Client: What is the target, and where does the binder sit?

Consultant: It is L-threonylcarbamoyladenylate synthase, an enzyme involved in tRNA modification. A helical minibinder lies across several loops and neighbouring strands. All structures and binding effects here come from prediction, not laboratory measurement.

Client: The target sequence is: MMDRIRQELENGGAVVLPTETVYGLFAKALDEKAVDHVYQLKRRPRDKALNLNIASLEDILHFSKNQPTYLQKLVETFLPGPLTIILEANDRVPYWVNSGLATVGFRMPSHPITLDLIRETGPLIGPSANISGQASGVTFNQILEDFDQEVLGLEDDAFLTGQDSTILDLSGDKVKILRQGAIKREDILARLPEISFEEE

The starting binder is: EELKKKKKKDLEKLKKLVKLFDKYYKEGNKEKIEKVVKEISEVGKKLRKYSDDLDELKEVTKDSSLIKYMYLGD

Does the binder change D74Q sacrifice binding strength?

Consultant: No, predicted strength is preserved. In the binder's tail, D74 hydrogen-bonds with the target's R44, S128, S132 and G133. Glutamine bonds only to K42 and S128, through its backbone, so that network seems dispensable. The start remains the running best.

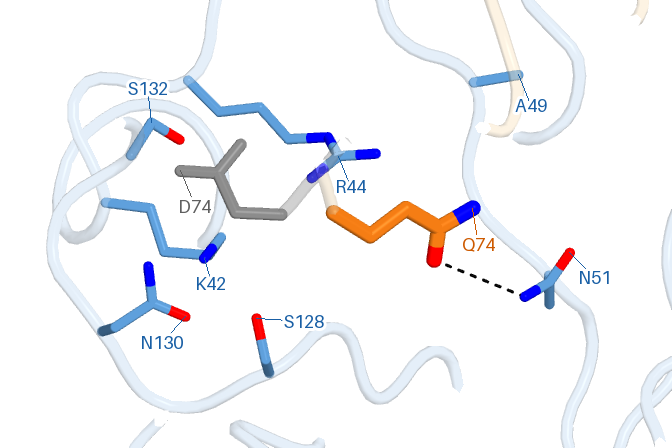
D74Q near target K42, R44, S128 and S132, with the old side chain gray, the new one orange and target residues blue. Dashes in these pictures mark polar contacts in a single prediction; the text goes by what most predictions agree on, which may be fewer bonds.

Client: Would I40A make a stronger or a weaker candidate?

Consultant: Stronger, the model suggests. Neither side chain at this second-helix position keeps contact with the target. Nearby, the binder's S41, K45 and R48 gain packing on target D47, S99 and Y95, respectively, while binder Y69 loses its hydrogen bond to D47. A smaller side chain may let the helix settle differently. This becomes the running best.

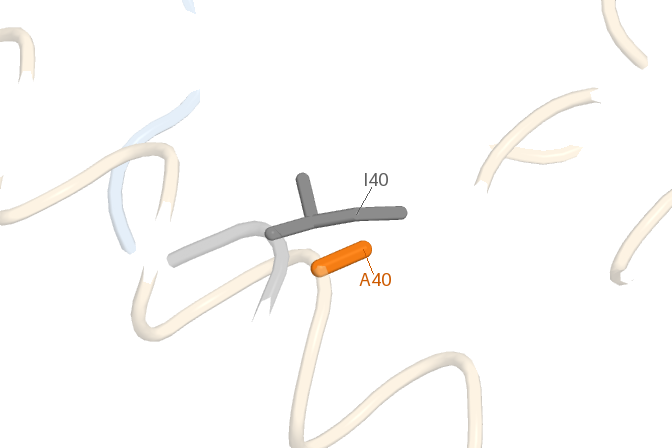
I40A, with no target residue close enough to draw.

Client: In which direction does D55S move binding?

Consultant: Downward: predicted binding deteriorates. D55, in the third helix, forms a salt bridge with target K65, while serine makes no lasting contact. That bridge apparently outweighs any repulsion from target E88. We keep D55.

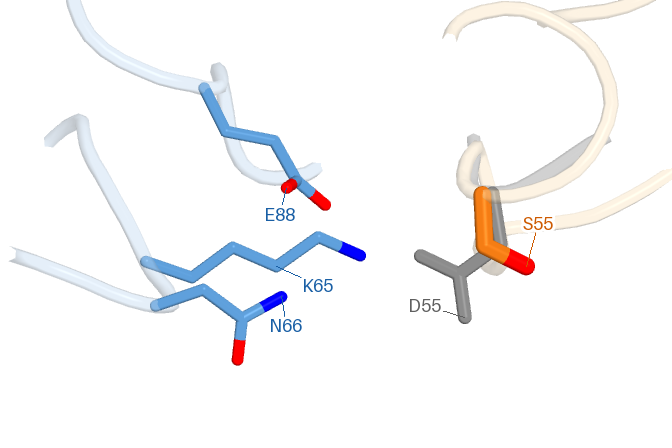
D55S beside target K65, N66 and E88.

Client: Good or bad for binding: K49H?

Consultant: Bad, by prediction. In the second helix, K49 rests against target Y95, and histidine loses that contact. Lysine's long, flexible chain probably reaches the ring more easily, so it stays.

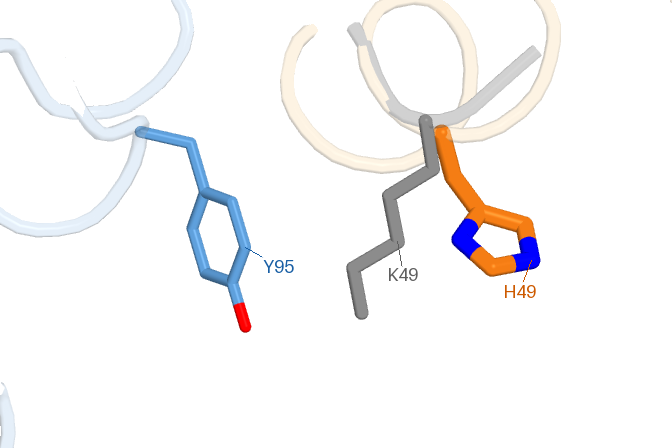
K49H beside target Y95.

Client: Would D53Q be a gain or a loss?

Consultant: A predicted loss. D53, in the loop before the third helix, only grazes target K65, and glutamine has no steady partner. Binder L54 also leaves target A89. Weaker attraction to K65 could contribute, though the contacts explain little. D53 stays.

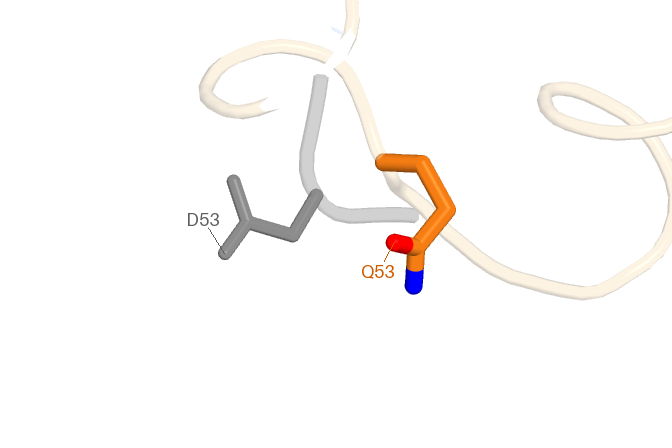
D53Q, with the old binder overlaid on the new pose and no target residue near enough to draw.

Client: What is K58Y likely to do to binding?

Consultant: Likely enhance it, in the model. This third-helix lysine forms a salt bridge with target E88 and a hydrogen bond to the S171 backbone. Tyrosine gives up the bridge but lies against E88, T103 and S171, bonding to both the backbone and side chain of S171. A broad ring with a polar tip seems to suit this patch. It joins I40A in the running best.

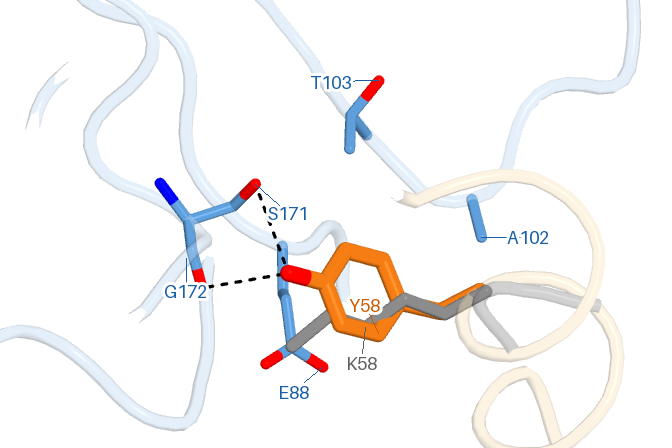
K58Y among target E88, A102, T103 and S171.

Client: Do D52H and T61I together sacrifice binding strength?

Consultant: No, computed strength holds. In the loop, H52 keeps the aspartate's contact with target D91 without the like charge. In the third helix, I61 meets target L101 and A102, where threonine has no steady contact. These apparent gains bring no net benefit, and neither change is kept.

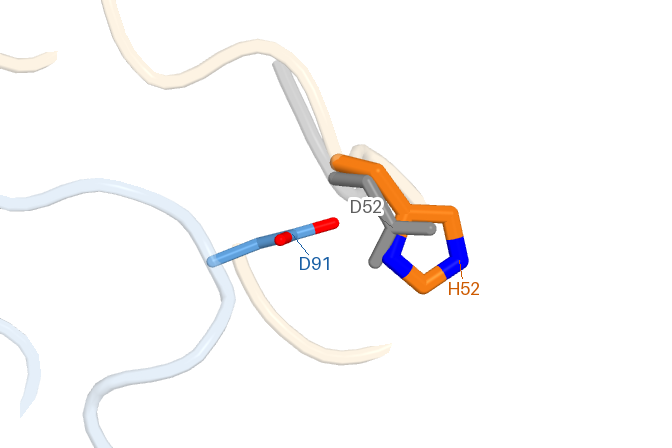
D52H beside target D91.

Client: Would K45R with K68E be stronger or weaker?

Consultant: Neither; the prediction is about equivalent. In the second helix, arginine keeps lysine's contact with target S99 and trades Y95 for G100. In the fourth, residue 68 leans on target L178 with either charge, perhaps using the side chain's hydrocarbon portion. The running best stands.

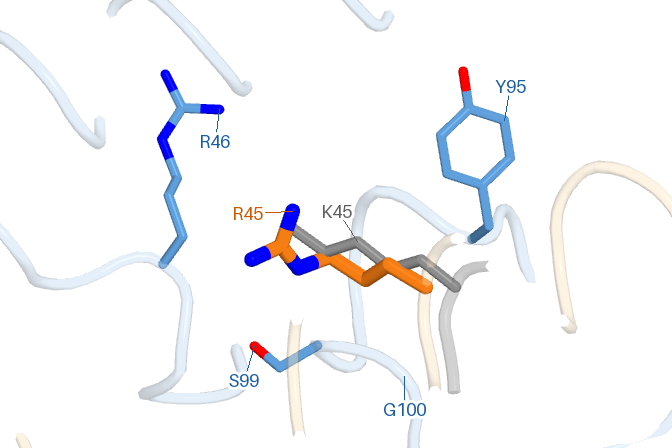
K45R near target R46, Y95, S99 and G100.

Client: Which way does binding go with S41G and Y58F?

Consultant: Sharply downward, as modelled. Binder S41 touches target D47 and hydrogen-bonds to the S99 backbone; glycine does neither and may loosen the helix. F58 keeps the ring packing but lacks the hydroxyl for bonding to target S171. This trial cannot apportion the damage, and both changes are dropped.

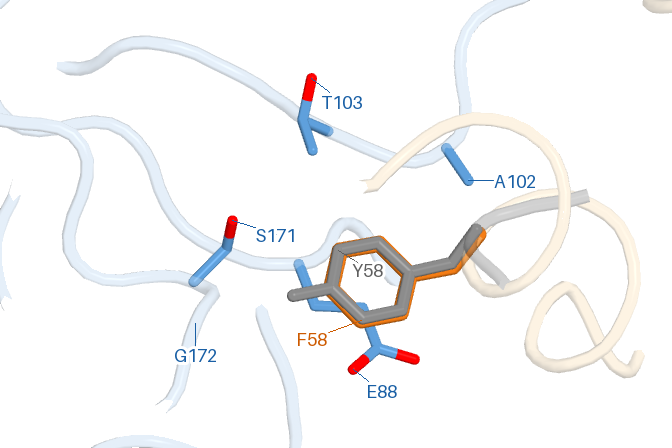
Y58F among target E88, A102, T103 and S171.

Client: Good or bad: S64E with L72T?

Consultant: Good, according to the prediction. Both are in the fourth helix. Where serine has no steady contact, E64 reaches target K176, a plausible partner for an acid, although target E198 is also close. T72 trades leucine's packing on target R179 and backbone bond to K48 for packing on L178. Neither earns credit alone, and both enter the running best.

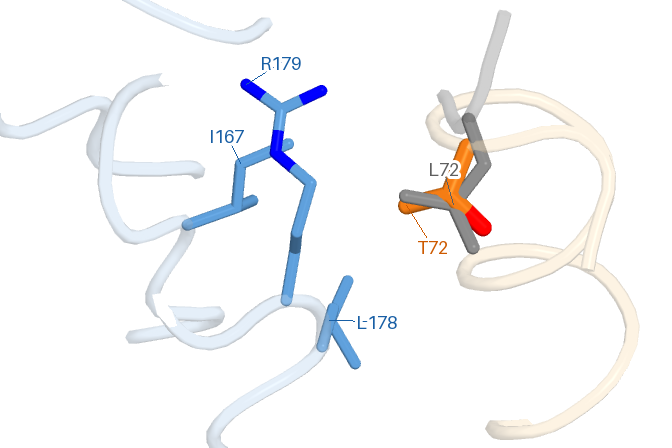
L72T near target I167, L178 and R179.

Client: Is L57T a gain or a loss?

Consultant: A large predicted loss. L57, in the third helix, sits against target A102. Threonine merely brushes target K65, and the binder shifts position. The shorter, more polar side chain probably cannot maintain that hydrophobic support. L57 stays.

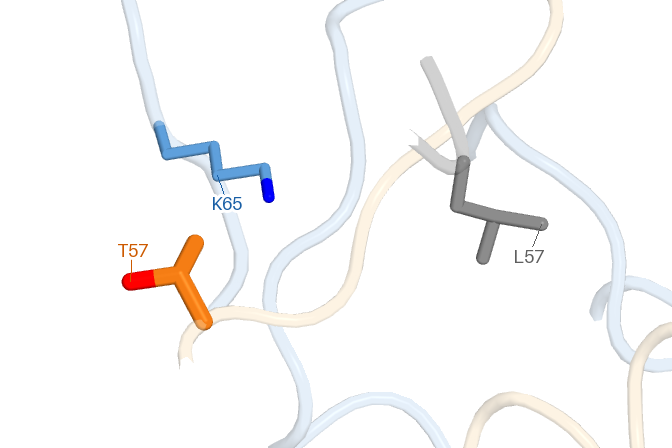
L57T near target K65, with the old binder overlaid on the new pose.

Client: What is G73M likely to do?

Consultant: Likely diminish binding greatly, the model says. This tail glycine skims target K48, while methionine scarcely meets R44 and R179. Binder K45 and M70 both lose contact with target S99. The tail may need glycine's small size or flexibility, so we keep it.

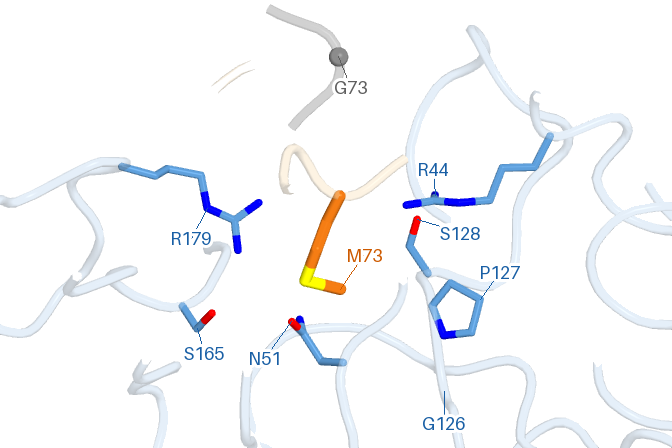
G73M near target R44, S128 and R179, with the old binder overlaid on the new pose.

Client: Does S41G with E64S sacrifice binding strength?

Consultant: Yes, predicted strength falls steeply. G41 again loses serine's contacts with target D47 and S99, while S64 lets go of target K176. Two large drops now involve S41G, which casts suspicion on it without isolating it. Neither change is kept.

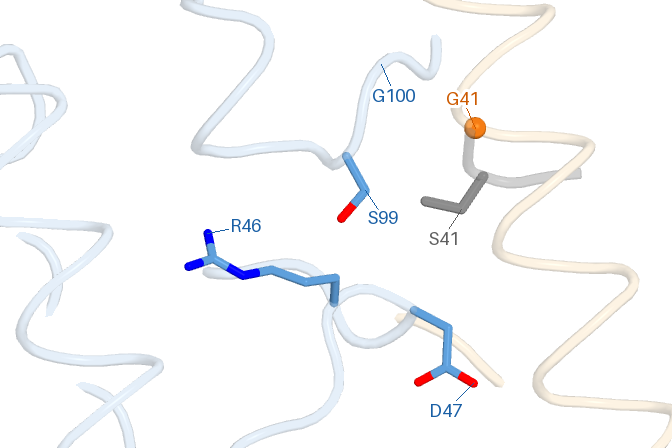
S41G near target R46, D47, S99 and G100.

Client: Would going back with Y58K be stronger or weaker?

Consultant: Much weaker, the prediction indicates. Lysine restores the salt bridge with target E88 but loses tyrosine's packing on T103 and S171 and its bond to the S171 backbone. Here too, the ring's wider fit appears worth more than the charge pair. Y58 stays.

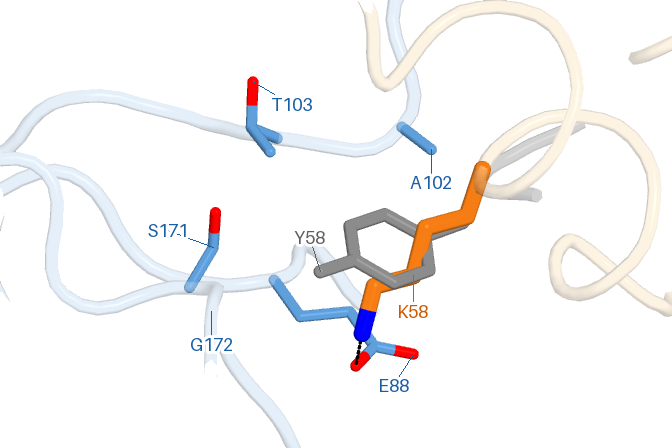
Y58K among target E88, A102, T103 and S171.

Client: Which direction does T61I take binding on its own?

Consultant: Downward, in the model. Threonine lightly touches target G100, L101 and A102, whereas isoleucine packs against L101. Binder Y69 loses a hydrogen bond to target K48, but the contacts offer no clear explanation. The earlier neutral result includes D52H and a different background. T61 stays.

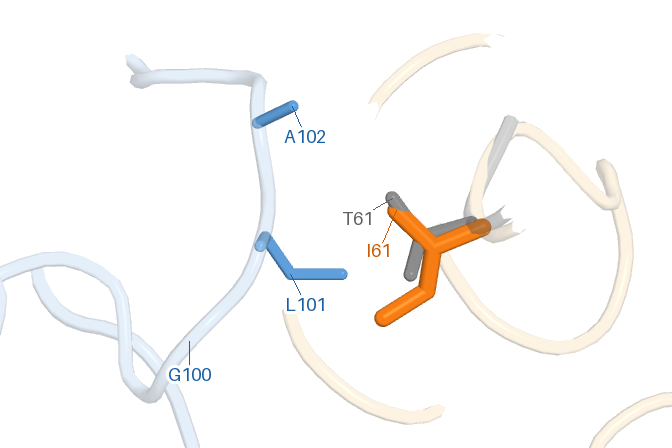
T61I beside target G100, L101 and A102.

Client: Good or bad for binding: I67D?

Consultant: Very bad, as predicted here. This fourth-helix isoleucine sits loosely beside target I86, T103, D169 and L178. Aspartate puts a negative charge near D169 in partly hydrophobic surroundings, so repulsion and the cost of shedding water probably both hurt. I67 stays.

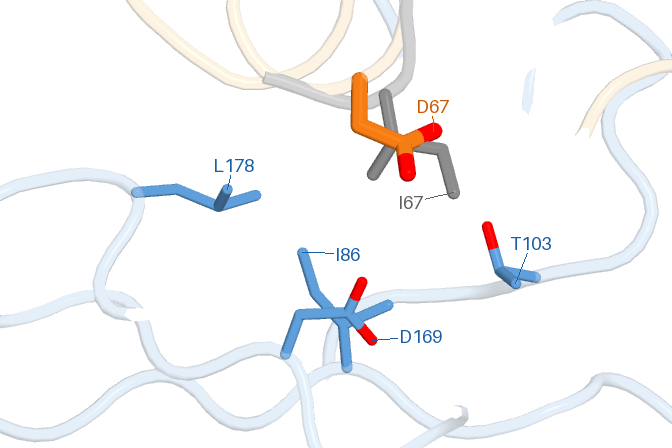
I67D among target I86, T103, D169 and L178.

Client: Which design is best overall?

Consultant: The one carrying I40A, K58Y, S64E and L72T. It is predicted to bind far better than the start, with a confidently modelled interface.

Its sequence is: EELKKKKKKDLEKLKKLVKLFDKYYKEGNKEKIEKVVKEASEVGKKLRKYSDDLDELYEVTKDESLIKYMYTGD

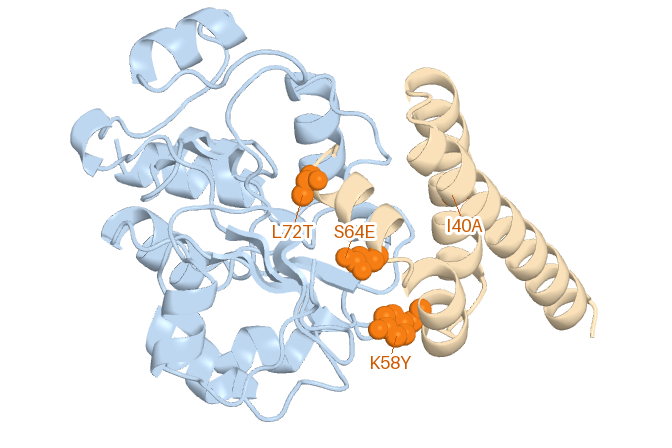
The final complex, with the target pale blue, the binder pale orange and side chains differing from the start as orange spheres.

Client: So what does this target want from a binder?

Consultant: The predictions favor tyrosine at binder position 58 against target E88, T103 and S171, with leucine at 57 on A102. They favor acidic residues at 53 and 55 near target K65, lysine at 49 on Y95, and small alanine at 40. Serine at 41, bonding to target S99, looks useful, and E64 with T72 is favored as a pair.

Binder M70 and Y71 also carry the modelled interface, packing around target L101 and bonding to the backbone at A49, T103 and V104, though no trial varies them. Position 74 tolerates glutamine.

The predictions argue against an acid at 67, a short polar residue at 57, bulk at 73, isoleucine alone at 61 and, less certainly, glycine at 41.